Q: What is the target, and where does the binder sit?

A: It is a DUF995 domain-containing protein from Brevundimonas. The site spans its beta strands and neighbouring loops.

Q: Here is the target: MRTAVLIAVMLAAPLGAQASDRGRGVEAMQATFGNTVVSHYPNGNWVKHWFDRDGAYRALFSDGRRLTARWAQEDDKICLNEIRPRMIISRFCTPYIEVSVGETWSGRDPLGRRVRNELVAGR

And the starting 69-residue minibinder: MDKTFKFKDFTIEFDLNGVDDDVEFFIFFLSWPLTIAEKKMTEEQAEEMRKQFRENLKELLEEMKELNQ

Computed backbone of the complex, before any changes:
């Protein structure tokens, strides 16, 4: 019951707040522009990701596949849309990538496999 | 038929009429967003998100099989 109040507050966010959030998104993602996010898997597979300030996203997978999309800030997240080639995932949203060049971070994919990520200087 | 997986800090939308249904490719593509979301979670929260994701994915894949029959 009170959980619905939290959702309503997010829906009632004023347009001016969204404009502030847009500035936050570009600022938060600043370190990624001109650089490369690399995700590494234990089996030797990897993905390289590029985020451009103008909203372009590109990825290159270790098996040679490429993917493009448009990223934009929406509320307190970034969302990828217009994913090409067309695939079963049509859109997703995630927190900002607030990291520094040279930083690494790890996590697990949905299958529990460890993924090591790094922000590398340069394209 | 549209589907949405919605978590606290992470949302995925699916178009079941999509051209490519390579599940392993989707897992690859989603790895970095999930690891960013995990930075703000306890391990217990992260494991629960991953379990919920796997359950939702299983249901999605079963639904796709029925549509292709």
């Amino acid at each position: 019951m009170r959980t619905a109040v939290l959702i309503a507050v997010m829906l009632a966010a004023p347009l001016g707040a969204q404009a502030s959030d847009r500035g936050r998104g570009v600022e938060a993602m600043q370190a990624t522009f001109g650089n490369t996010v690399v995700s590494h898997y234990p089996n030797g597979n990897w993905v390289k990701h590029w985020f451009d300030r103008d909203g372009a996203y590109r990825a290159l997978f270790s098996d040679g596949r490429r993917l493009t999309a448009r990223w934009a800030q929406e509320d307190d997240k970034i969302c990828l849309n217009e994913i090409r080639p067309r695939m079963i995932i049509s859109r997703f949203c995630t927190p900002y990538i607030e990291v520094s060049v040279g930083e690494t971070w790890s996590g697990r994919d949905p299958l529990g496999r460890r993924v090591r990520n790094e922000l590398v200087a340069g394209r | 038929m549209d589907k949405t997986f919605k978590f606290k800090d992470f949302t995925i939308e699916f178009d079941l009429n999509g051209v490519d249904d390579d599940v392993e490719f989707f897992i690859f593509f989603l790895s970095w967003p999930l690891t960013i979301a995990e930075k703000k979670m306890t391990e217990e929260q992260a494991e629960e998100m991953r379990k919920q994701f796997r359950e939702n994915l299983k249901e999605l894949l079963e639904e796709m099989k029925e549509l292709n029959q």

How do they meet?

A: The binder's first helix lies across the site, and its second strand pairs with the target backbone. All structures and binding changes here are computed predictions, not observations.

Q: What does F14E do to the binder?

A: Phe14, on that strand, rests against target Ile88 and Ile89. Glutamate is predicted to be very harmful. No reliable pose emerges, probably because a charge suits those hydrophobic residues poorly.

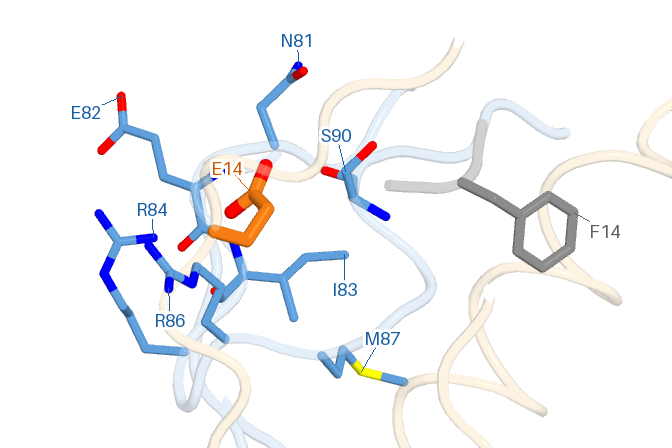
F14E, with the old side chain gray, the new one orange, and target residues including Ile83 and Met87 blue. Each close-up shows one of several predicted models, with close polar atoms joined by dashes; only those that persist from model to model count as bonds in the text.

Q: And L30D, in the first helix?

A: Leu30 touches target Ile89 and Phe92. The mutation is predicted to be harmful. The binder's placement becomes uncertain, perhaps because burying aspartate is costly.

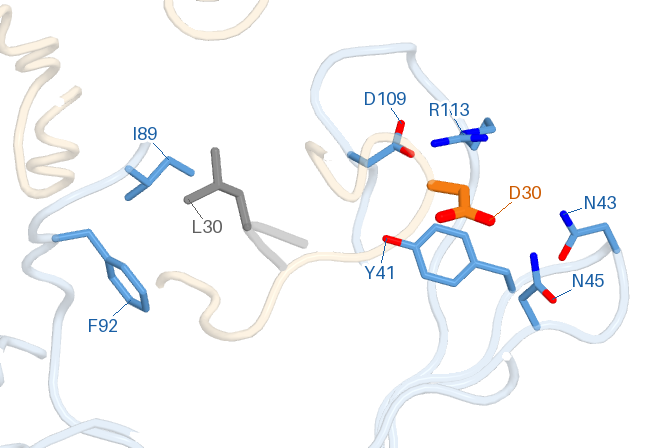
L30D with target Ile89 and Phe92.

Q: What about S31R, next door?

A: Ser31 hydrogen-bonds to target Tyr41 and touches Val115. Arginine is predicted to be harmful, leaving no dependable pose. Space there may be limited.

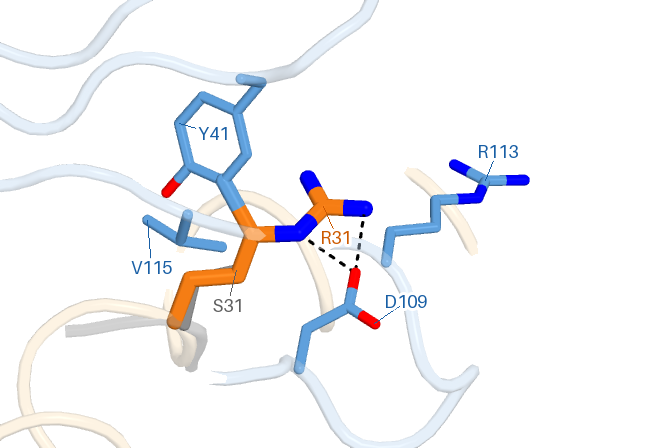
S31R with target Tyr41, Asp109, Arg113 and Val115.

Q: And I36E, further along?

A: Ile36 lies against target Pro95, Ile97 and Trp105. This variant is predicted to be very harmful. It has no trustworthy pose, suggesting that the patch needs a nonpolar partner.

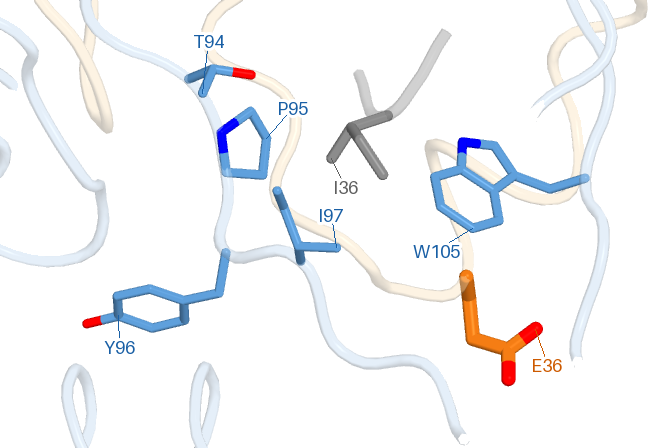
I36E with target Pro95, Ile97 and Trp105.

Q: How do D15S, F26V and F28T fare together?

A: Loop residue Asp15 pairs its backbone with target Ile88. Phe26 touches target Ile88 and Ile89, and Phe28 meets target Tyr41, Asn45 and Phe61. The trio is predicted to be very harmful, with no settled placement. Lost aromatic packing may matter, but no single mutation can be blamed.

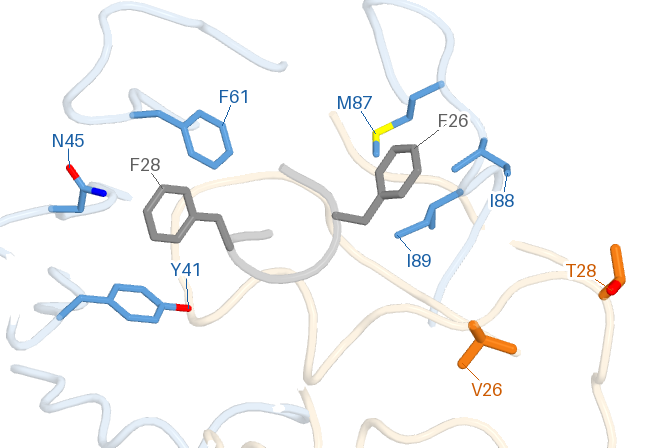
F28T and F26V with target Tyr41, Phe61, Ile88 and Ile89.

Q: What about F26M with K39R?

A: Phe26 covers those isoleucines, while Lys39, on the same helix, salt-bridges to target Glu103 and touches Trp105. Predicted to be very helpful, this variant replaces the start as the running best. Both new residues keep the same partners, so the contacts do not readily explain the gain.

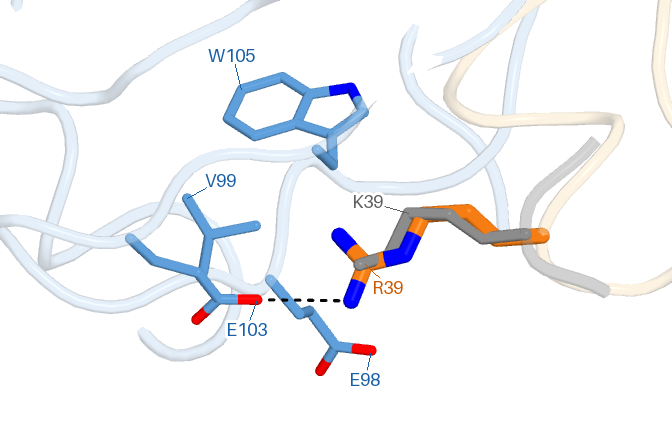
K39R with target Glu103 and Trp105.

Q: Building on that, L30Y?

A: Leu30 now touches target Ile89, Phe92 and Pro110. Tyrosine is predicted to be very harmful. Of those it keeps only Ile89. Together with aspartate, this suggests a need for a moderately sized nonpolar side chain.

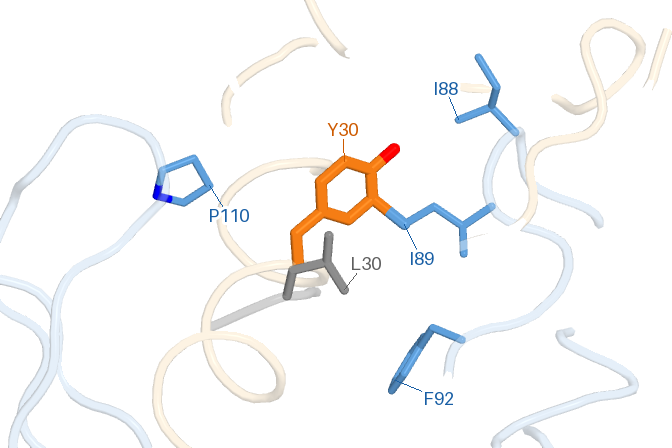
L30Y with target Ile89, Phe92 and Pro110.

Q: And M26L with S31E?

A: Met26 contacts target Ile88 and Ile89; Ser31 now hydrogen-bonds to target Ser39 and His49. The pair is predicted to be very harmful. Leu26 keeps both partners, while Glu31 bonds instead to target Tyr41 and presses against Asp109. Crowding and charge repulsion are plausible causes, though neither mutation is isolated.

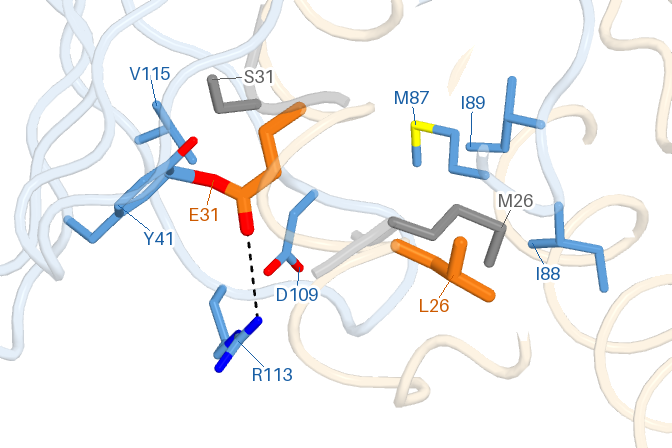
S31E and M26L with target Tyr41, Ile88, Ile89 and Asp109.

Q: What of D9L, F25N and M26R?

A: Loop residue Asp9 touches target Pro95, helical Phe25 meets target Phe61, Arg65, Leu67 and Met87, and Met26 covers the isoleucines. The combination is predicted to be very harmful. No clear pose remains, possibly because two hydrophobic helix positions turn polar.

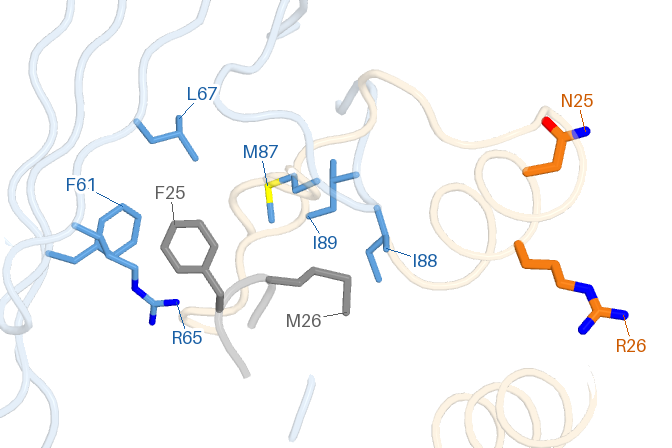
F25N and M26R with target Phe61, Leu67, Ile88 and Ile89.

Q: And L60A, in the second helix?

A: Leu60 has no consistent target contact. Alanine is predicted to be helpful and joins the running best. It only grazes target Ile88, leaving the reason unclear.

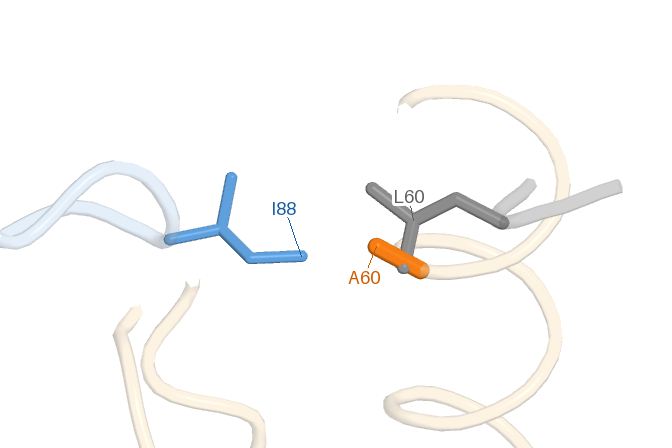
L60A with target Ile88.

Q: What does G18V do?

A: Gly18, in a loop, just brushes target Arg86 and Met87. Valine is predicted to be helpful and is carried forward. It settles against both and target Ile88, probably filling space that glycine leaves empty.

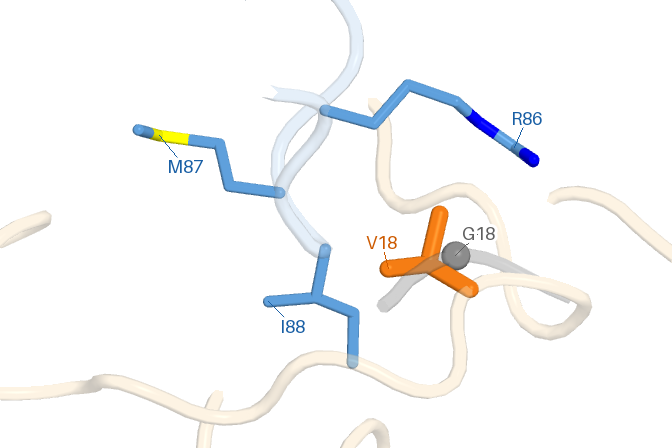
G18V with target Arg86, Met87 and Ile88.

Q: How about F10L, W32L and L34F?

A: Strand residue Phe10 skims target Cys93 and Thr94. In the first helix, Trp32 contacts target His49, Phe51, Leu80, Phe92, Thr94 and Ile97, and Leu34 touches target Pro110. The set is predicted to be helpful and becomes the running best. Leu10 and Phe34 keep their partners, while Leu32 retains only target His49, Phe51 and Ile97. The contacts offer no clear explanation, and the credit cannot be divided.

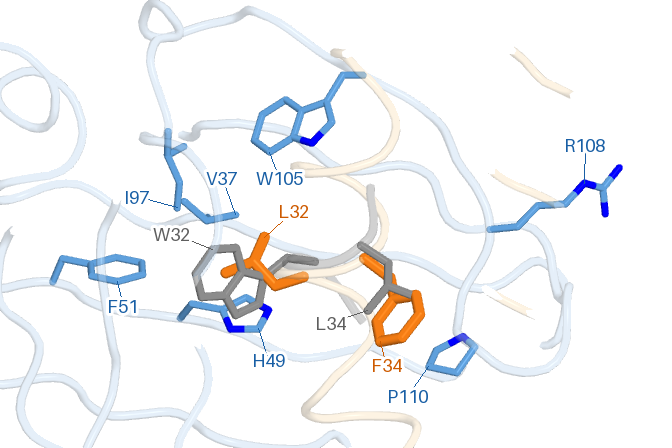
W32L and L34F with target His49, Phe51, Ile97 and Pro110.

Q: And M26I alone?

A: Met26 now lies against target Met87 and Ile89. Isoleucine is predicted to be harmless but no improvement, so methionine stays. Ile26 keeps both contacts and adds target Ile88, suggesting some latitude in hydrophobic shape.

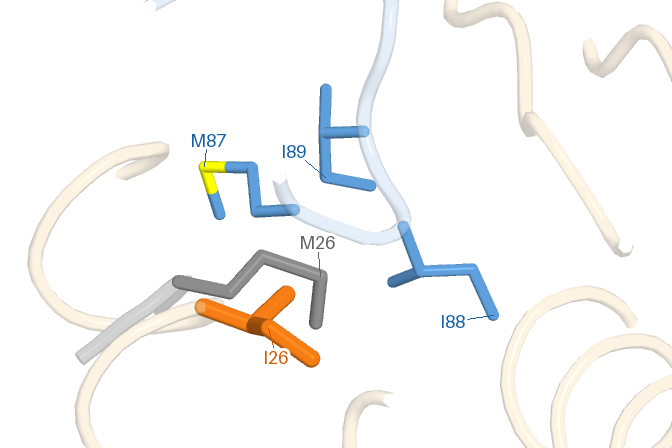
M26I with target Met87, Ile88 and Ile89.

Q: What about F25L, P33Y and I36M?

A: Phe25 covers the patch around target Phe61, helical Pro33 meets target Phe92 and Thr94, and Ile36 touches target Pro95, Ile97 and Trp105. Together they are predicted to be harmless, and the running best stands. Tyr33 adds packing with target Phe51, Leu80 and Ile97 and a hydrogen bond to Tyr57, while binder Leu25 and Met36 lose contacts. Gains and losses may cancel.

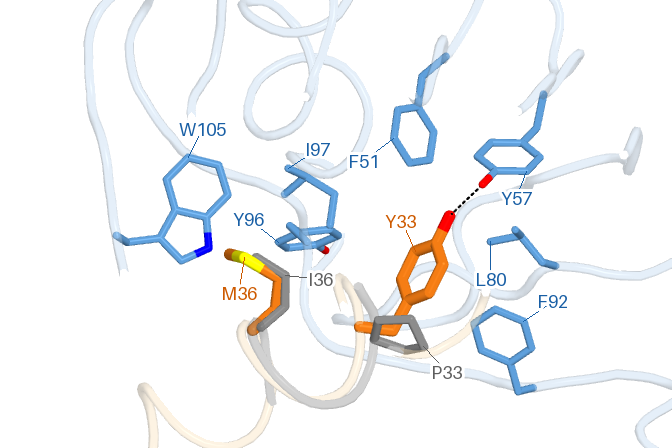
P33Y and I36M with target Phe51, Tyr57, Ile97 and Trp105.

Q: And F14V, D15Q and D22S?

A: Phe14 rests on target Ile88 and Ile89, while loop residues Asp15 and Asp22 salt-bridge to target Arg86 and Arg65, respectively. This variant is predicted to be very harmful. Its pose is unresolved, plausibly reflecting reduced packing and the loss of both negative charges.

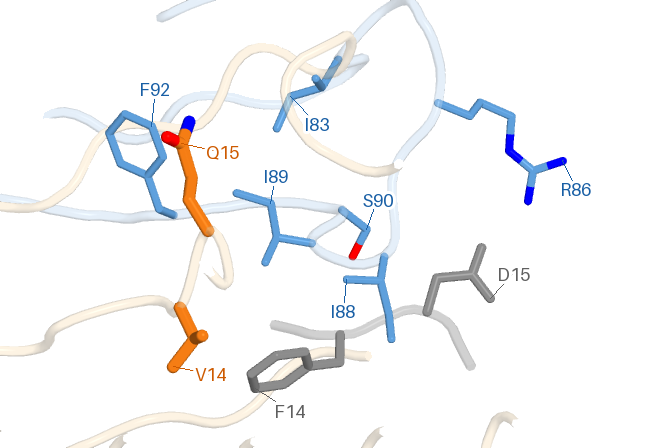
D15Q and F14V with target Arg86, Ile88 and Ile89.

Q: How do V18F, I27W and F29Y fare?

A: Val18 touches target Arg86, Met87 and Ile88. In the first helix, Ile27 meets target Asp109, Pro110 and Leu111, and Phe29 fills a broad pocket including target Tyr57, Phe61 and Phe92. The mutations are predicted to be harmful and are not kept. Phe18 holds its partners, Trp27 loses target Asp109, and Tyr29 retains only target Leu67, Met87 and Phe92. The pocket may disfavor a hydroxyl, though added bulk elsewhere could also matter.

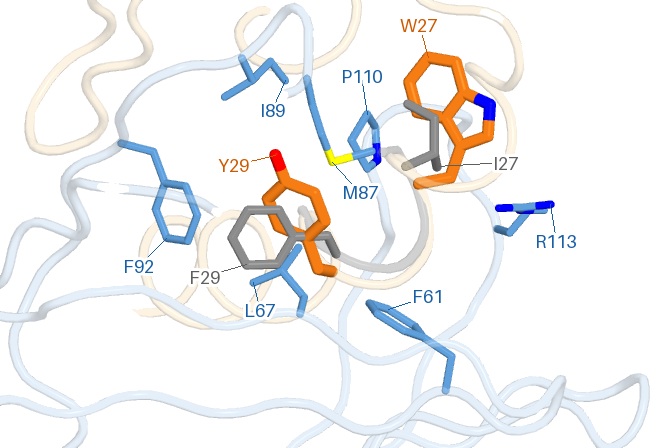
F29Y and I27W with target Leu67, Met87, Phe92 and Pro110.

Q: Which design is best overall?

A: The one carrying F10L, G18V, F26M, W32L, L34F, K39R and L60A, which is predicted to bind far better than the start: MDKTFKFKDLTIEFDLNVVDDDVEFMIFFLSLPFTIAERKMTEEQAEEMRKQFRENLKEALEEMKELNQ

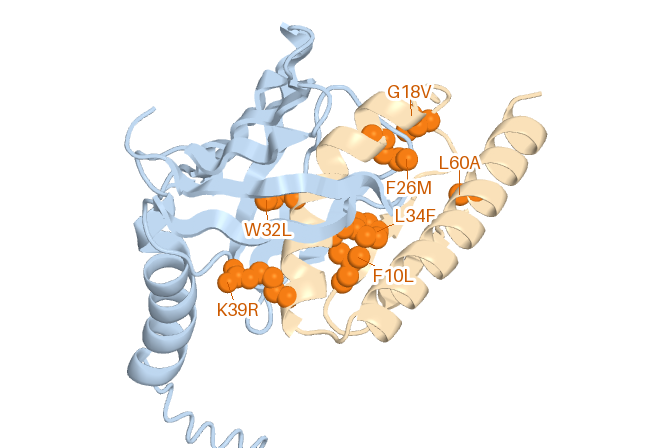
The final complex, with the target pale blue, the binder pale orange, and side chains that differ from the start as orange spheres.

Q: What does this target want from a binder?

A: The predictions favor a hydrophobic helix face: phenylalanine at binder position 29, leucine at 30, methionine or isoleucine at 26, and nonpolar side chains at 25, 28 and 36, with a small serine at 31. Beside it, they favor a paired strand with Phe14 covering target Ile88 and Ile89, and binder Val18 against the same loop. Binder Asp15, Asp22 and Arg39 supply salt bridges to target Arg86, Arg65 and Glu103.

They disfavor charge at binder positions 14, 30 and 36, tyrosine at 30, and long charged residues at 31. Preferences at 25, 28 and 29, and for the salt bridges, are less certain because those positions change only in combination.